# Nanobody substitutions against a LytTR-type domain

The target is an HTH LytTR-type domain-containing protein from Bacillota, and the sequence used may cover just one of its domains. The site combines short strand segments, a helix and loops, including the C-terminal tail.

Target sequence: MKYYKEVFKKRIAVKVKRQHRYLEINDIMYVESDKHVLNIHLKDSRVIQTTEKLSELEKTINSKRFIRCYQSYLVNMDYIKDAKTDFILSNDIRIPIRVRGRKEIIERYHKYYSAERMNDHL

Starting nanobody (VHH), 118 residues: QVQLVESGGGLVRPGGSLRLSCAASGSLSSMVVVGWYRQAPGKQRELVARIINNWIPGYADSVKGRFTISRDNAKNAVYLQMNSLKPEDTAVYYCNAGYNRRGDDDYWGQGTQVTVSS

Folding the sequences together gives this model.
Amino acid sequence: MKYYKEVFKKRIAVKVKRQHRYLEINDIMYVESDKHVLNIHLKDSRVIQTTEKLSELEKTINSKRFIRCYQSYLVNMDYIKDAKTDFILSNDIRIPIRVRGRKEIIERYHKYYSAERMNDHL
Amino acid sequence: QVQLVESGGGLVRPGGSLRLSCAASGSLSSMVVVGWYRQAPGKQRELVARIINNWIPGYADSVKGRFTISRDNAKNAVYLQMNSLKPEDTAVYYCNAGYNRRGDDDYWGQGTQVTVSS
């Protein structure tokens, strides 16, 4: 798979209060679910709140670059700089990786980052 | 905001060596990707070397075995050791860094000239 060819833009609509707001999925760093509110954390540190369910937002995003590493977290793997028992994002936020299935989650992250370097011609 | 400043370029004879340095004004530890690109006159800019997540450096075929990229987060710097230089390595070399894998919001230095000539 050629990861660099997946940089094209994709926008999704999310309900913010009584209006729809369009978000570019490339700008989403991670999404946190907190008691019926989703906090969509953007790369520029803005946070967009919506009342949608995390499972429904995940389906709307519909991107293999996003990983549900914990029940309340959906993480864009483009921004993960390290993985231990948690993911460490480029802004140093730590996102837990669930214990059950952790090996598979970490393997998916490693495969995403190691498999295709075709834009590097290496 | 991150600013990248390259240094270490210059004129060198074929077979010589140069070490390029890239100093960052912000923390490199937040960067997912760091790398070096080069652009020769009349040619498109090309990737020379890249480190993703401090894991496995990647190199262009034309420099493999001769160039080594390294990253020092404590010194906030990226390096390119260039050995066995050839005239075809003549180019402006650019430091590149980004906090995502895609590369669409990367930071670029102003470049440093490397000239390999007799």

Numbering runs sequentially along each chain, not by an antibody scheme. Every structure and binding effect here is a computer prediction, not a measurement. Each design makes one substitution in the template, meaning the best binder so far. The starting nanobody has no reliably modelled position on the target.

## CDR1 and CDR3

Q: Binder Val32, in CDR1, has no known target partner. What does V32M do?

A: Predicted affinity decreases. Methionine offers a longer, flexible hydrophobic side chain, but the binder's placement stays uncertain, so contacts cannot explain the loss.

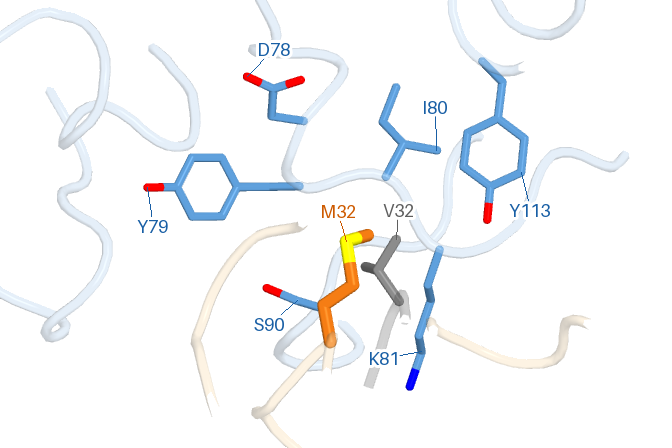
V32M near target Tyr79, Lys81 and Tyr113, with the old side chain gray, the new one orange and target residues blue. Here and below, any dashes link polar atoms that lie close in one sampled model; the discussion ignores those that don't recur across predictions.

Q: The contacts of binder Asn100, in CDR3, are also unknown. How does N100E fare?

A: It scores below the template. The substitution adds length and negative charge without settling the binder on the target.

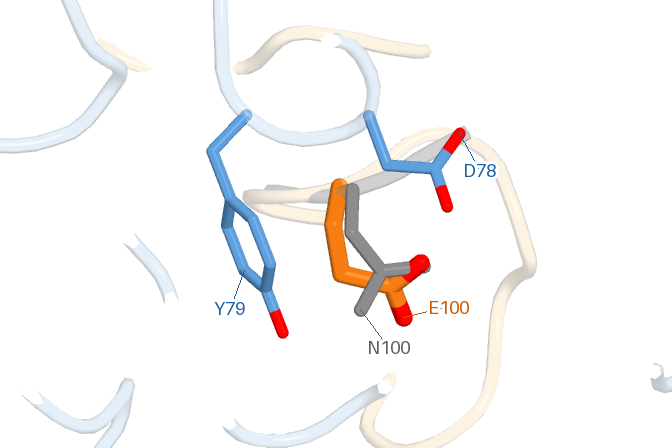
N100E with target Asp78 and Tyr79.

Q: Binder Arg102, further along CDR3, has no assignable partner either. What if R102E reverses its charge?

A: Predicted affinity falls. The complex remains ill defined, so no particular charge pair can be blamed.

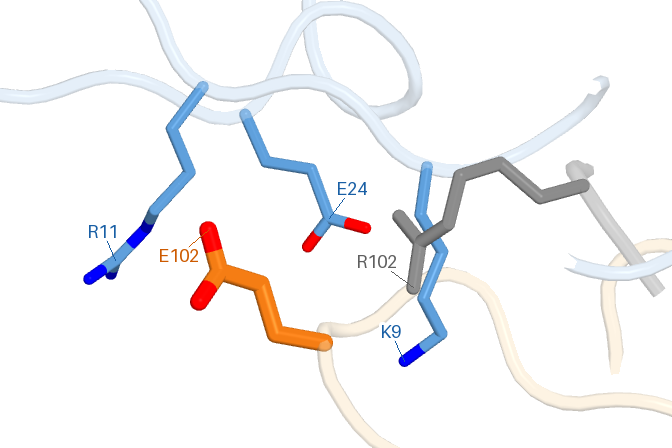
R102E with target Lys9, Arg11 and Glu24, the old binder overlaid on the new pose.

Q: D105E lengthens an acid in the binder's CDR3 whose contacts are unresolved. Does that matter?

A: Predicted affinity is essentially unchanged, and the template stays. The pose is still uncertain, and keeping the charge may make this a mild substitution.

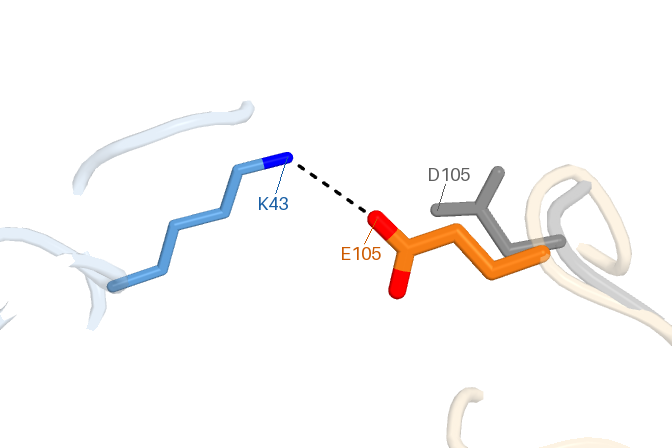
D105E with target Lys43, the old binder overlaid on the new pose.

Q: How about an aromatic ring in place of the binder's unplaced Arg102, with R102F?

A: This design ranks below the template, with no dependable pose. Both replacements remove a positive charge, which may be what matters.

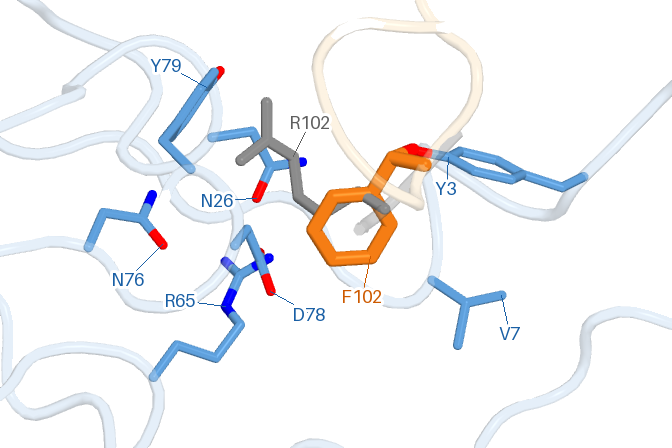
R102F among target Val7, Asn26, Asp78 and Tyr79.

Q: Back at binder Val32, still without known contacts, what comes of V32Y?

A: Predicted affinity drops. Tyrosine can both stack and hydrogen bond, yet no trustworthy interface emerges.

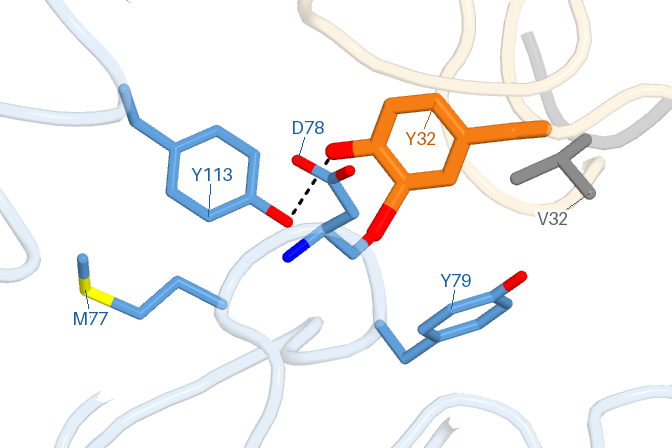
V32Y with target Asp78, Tyr79 and Tyr113, the old binder overlaid on the new pose.

Q: N100D keeps the shape of binder Asn100, whose partners are undefined, but makes it acidic. What follows?

A: The design scores below the template and remains unplaced. Since glutamate also loses, negative charge may be unwelcome here regardless of length.

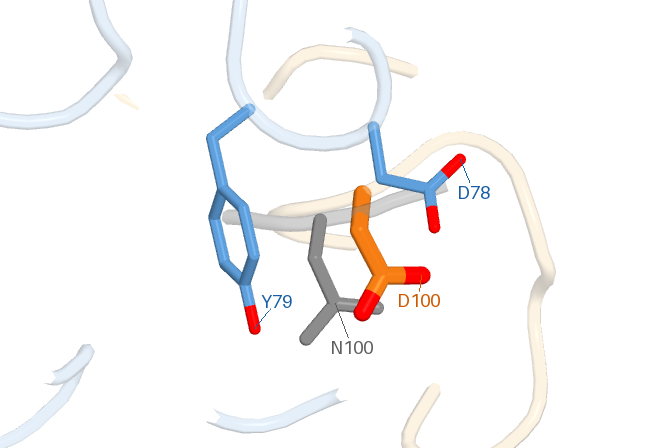
N100D with target Asp78 and Tyr79.

Q: Binder Arg101, in CDR3, has no established contacts. What does the large indole ring of R101W bring?

A: The design scores about level with the template and is not kept. With neither version reliably docked, this says little about what the position needs.

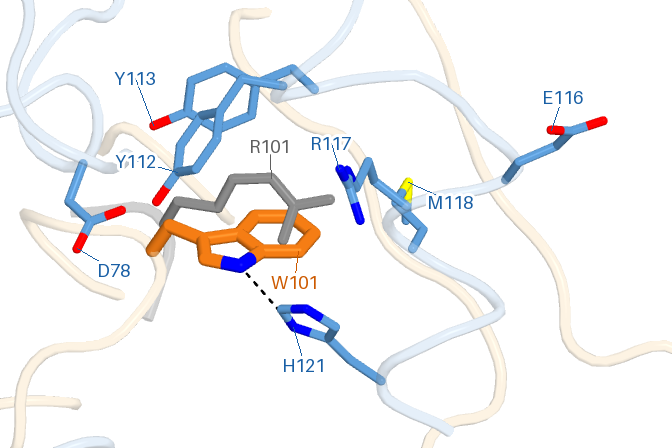
R101W among target Asp78, Tyr112, Tyr113 and Arg117.

Q: V32F replaces the binder's unplaced Val32 with a ring lacking tyrosine's hydroxyl. How does it compare?

A: Predicted affinity decreases, and the pose is unresolved. Methionine, tyrosine and phenylalanine all exceed valine in size, which suggests limited room.

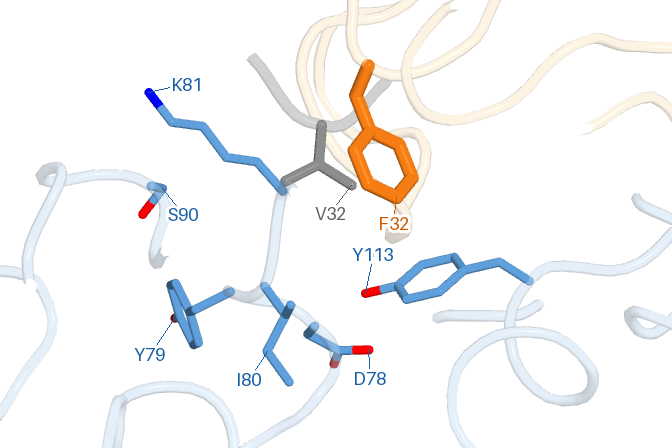
V32F among target Tyr79, Ile80, Lys81 and Tyr113.

Q: Binder Tyr99, in CDR3, also lacks defined partners. What happens with Y99R?

A: Predicted affinity increases greatly, and this design becomes the template. The binder now takes a definite position, though Arg99 only grazes target Asp78 and Tyr79. Positive charge near Asp78 may help, but such light contact does not explain so large a gain.

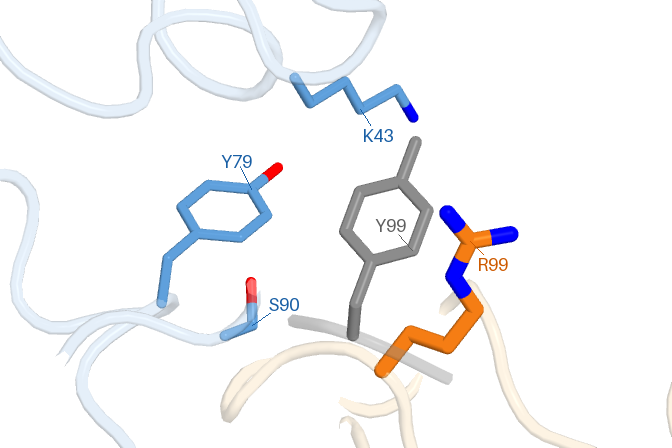
Y99R with target Lys43, Tyr79 and Ser90.

Q: Binder Gly103, in CDR3, brushes target Arg117, Met118 and Asn119. What is the effect of G103Y?

A: It scores far below the template, and the pose becomes uncertain again. The loop may need glycine's small size or its unusual backbone freedom.

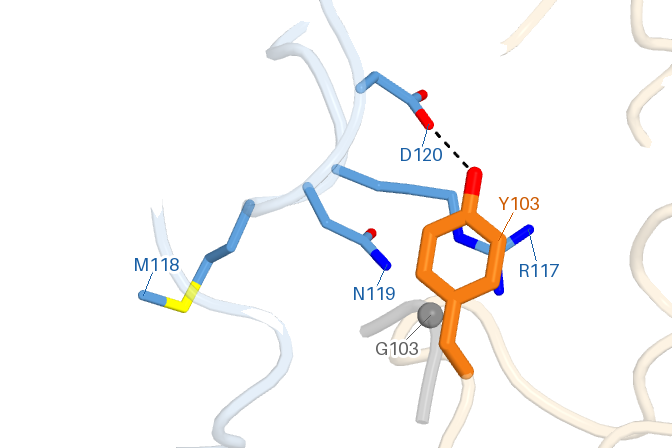
G103Y beside target Arg117, Met118, Asn119 and Asp120.

## CDR2 and the target's strand

Q: Binder Asn53 rests against target Lys81 and hydrogen bonds to its backbone. Where does N53G leave the design?

A: Predicted affinity increases, and Gly53 joins Arg99 in the template. The hydrogen bond is gone, and glycine only skims target Lys81, Asp82 and Tyr109. A more flexible or less crowded CDR2 may be worth more than that bond.

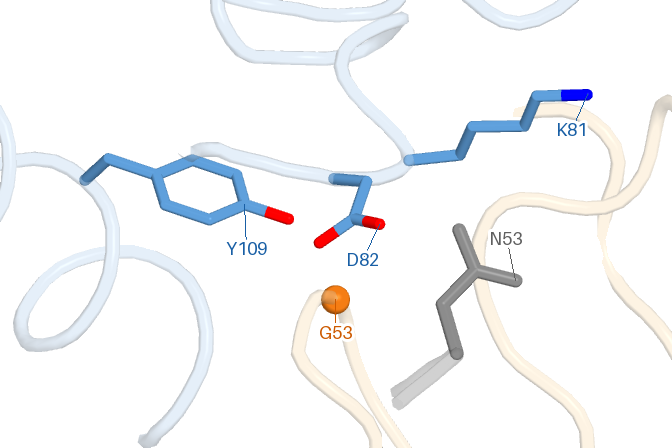
N53G with target Lys81, Asp82 and Tyr109.

## Around the target's tail

Q: Binder Gly98, in CDR3, makes faint contact with target Arg117. What does G98Q do there?

A: Predicted affinity falls sharply. Gln98 packs against and hydrogen bonds to Arg117, and binder Arg101 gains a bond to the target's Tyr113 backbone. However, binder Val33 and Arg50 both lose their packing on Arg117, so glutamine probably displaces it from a better seat.

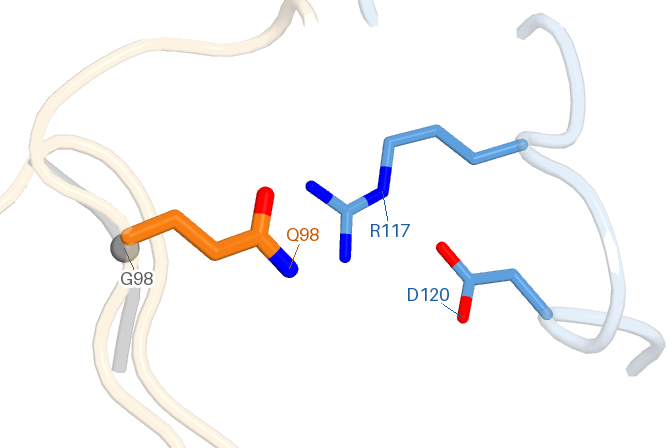
G98Q with target Arg117 and Asp120.

Q: In this template, the backbone of binder Gly103 hydrogen bonds to target Asn119. How does G103I fare?

A: The design ranks far below the template. The binder shifts, putting Ile103 on target Tyr4 and binder Val32 on target Ser90. Binder Val33, Tyr37 and Arg45 lose their holds on target Arg117, Asp120 and Leu122, respectively. As with tyrosine, bulk here seems incompatible with the loop's fit beside the tail.

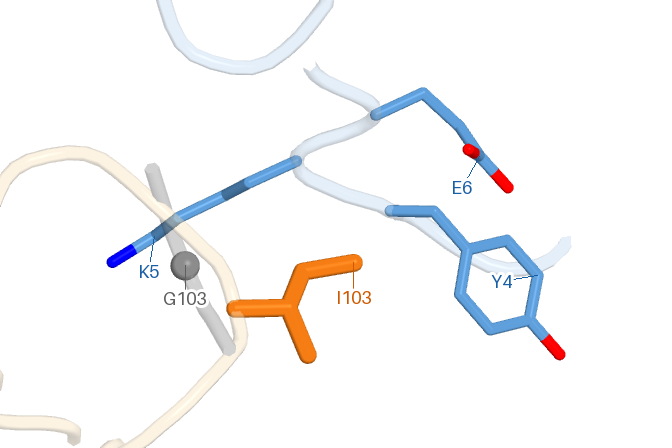
G103I with target Tyr4, Lys5 and Glu6, the old binder overlaid on the new pose.

Q: Binder Arg50, in CDR2, forms a salt bridge with target Asp120 and lies against target Arg117 despite their like charges. What does R50Y change?

A: A large decrease in predicted affinity follows. Tyr50 packs on target Arg117 and Met118, but the salt bridge disappears and the pose moves. Binder Arg101 rearranges its contacts, while binder Tyr37 and Arg45 lose their hydrogen bonds to the tail. The bridge apparently outweighs any repulsion between the arginines.

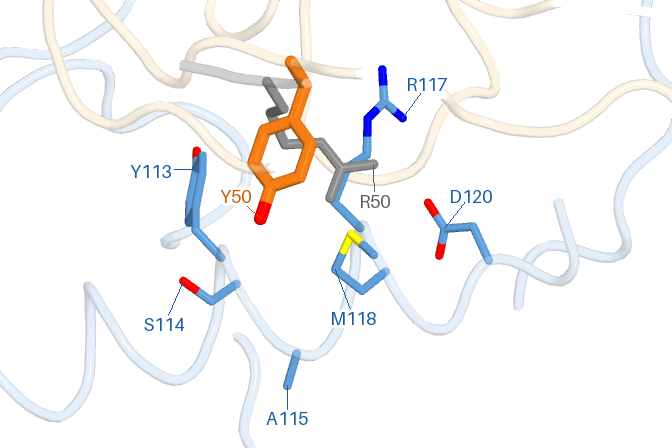
R50Y among target Tyr113, Arg117, Met118 and Asp120.

## CDR2 along the helix and strand

Q: Binder Ile52 packs against Tyr113 of the target's helix. What results from shortening it with I52A?

A: The design scores above the template and replaces it. Ala52 still packs on Tyr113, although the backbone of binder Asn100 loses a hydrogen bond to target Arg117. A methyl group evidently suffices for the contact, and may let CDR2 sit more comfortably against the helix.

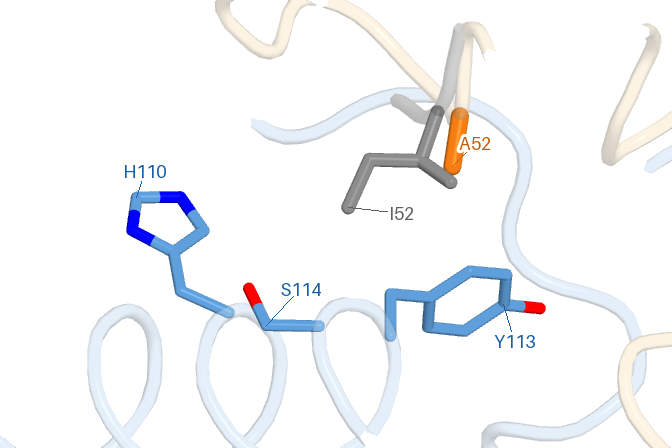
I52A with target His110, Tyr113 and Ser114.

Q: Binder Asn54 touches and hydrogen bonds to target Asp82. How does N54W compare?

A: Predicted affinity holds about steady, so Asn54 stays. Trp54 packs on target Lys81 and Asp82 and bonds backbone to backbone with Lys81, while binder Trp55 gains a hydrogen bond to Asp82. Binder Val32 and Val33 lose packing on target Ile80 and Tyr113, respectively, so gains and losses plausibly cancel.

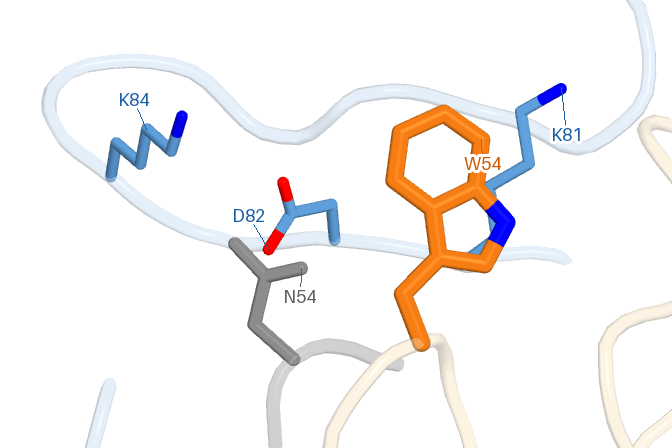
N54W with target Lys81, Asp82 and Lys84.

## CDR3 and target Arg117

Q: Binder Asp106 forms a salt bridge with target Arg117. What happens with D106Y?

A: Predicted affinity decreases steeply. Tyr106 finds no lasting target contact. Binder Val33 leaves target Tyr113, and binder Leu47 and Gly103 lose their backbone hydrogen bonds to target Asp120 and Asn119. The salt bridge probably positions Arg117 and the tail beyond it.

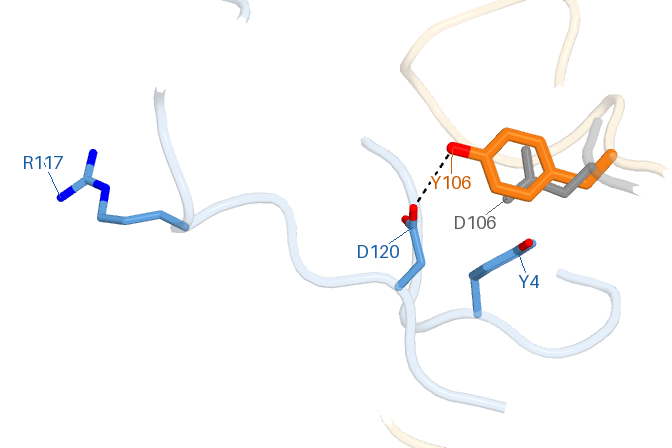
D106Y with target Tyr4, Arg117 and Asp120.

## What the target wants

The best design carries Y99R, N53G and I52A. It scores far above the starting nanobody, and its interface is predicted with confidence.

Final sequence: QVQLVESGGGLVRPGGSLRLSCAASGSLSSMVVVGWYRQAPGKQRELVARIAGNWIPGYADSVKGRFTISRDNAKNAVYLQMNSLKPEDTAVYYCNAGRNRRGDDDYWGQGTQVTVSS

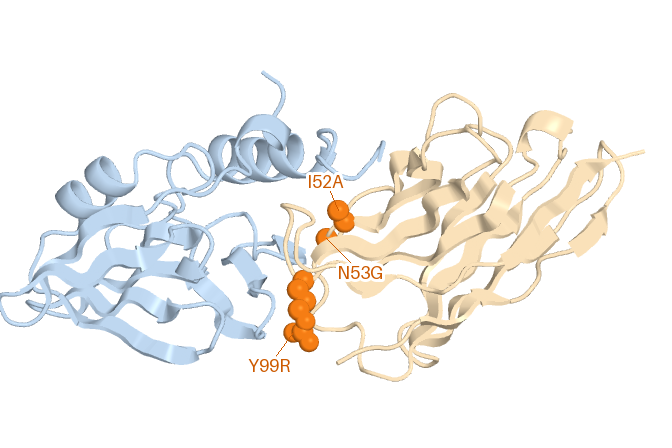
The final complex, with the target pale blue, the binder pale orange and side chains that differ from the start as orange spheres.

The predictions favor a firm hold on the target's tail. Target Arg117 is best served by an acid at binder position 106, packing from binder Val33 and the space left by binder Gly98. Target Asp120 pairs with binder Arg50 and hydrogen bonds to binder Tyr37. The backbones of binder Arg45, Leu47 and Gly103 bond to target Leu122, Asp120 and Asn119, respectively.

Around target Asp78, the predictions favor a positively charged CDR3. Binder Arg99 brings the large gain, though it is not a principal contact. Binder Arg102 forms a salt bridge with Asp78, binder Arg101 bonds to the backbones of target Asp78, Tyr112 and Ala115, and neutral binder Asn100 packs on target Asp78 and Tyr79.

Near target Lys81 and Tyr113, small side chains are mostly preferred: Val32, Ala52 and Gly53 on the binder. Binder position 54 accepts either asparagine or tryptophan.

The predictions argue most strongly against filling binder Gly98 or Gly103, or trading the salt bridges of Arg50 and Asp106 for aromatic rings. They also disfavor bulk at binder position 32, acids at 100 and loss of Arg102, although those comparisons come from designs whose placement is uncertain.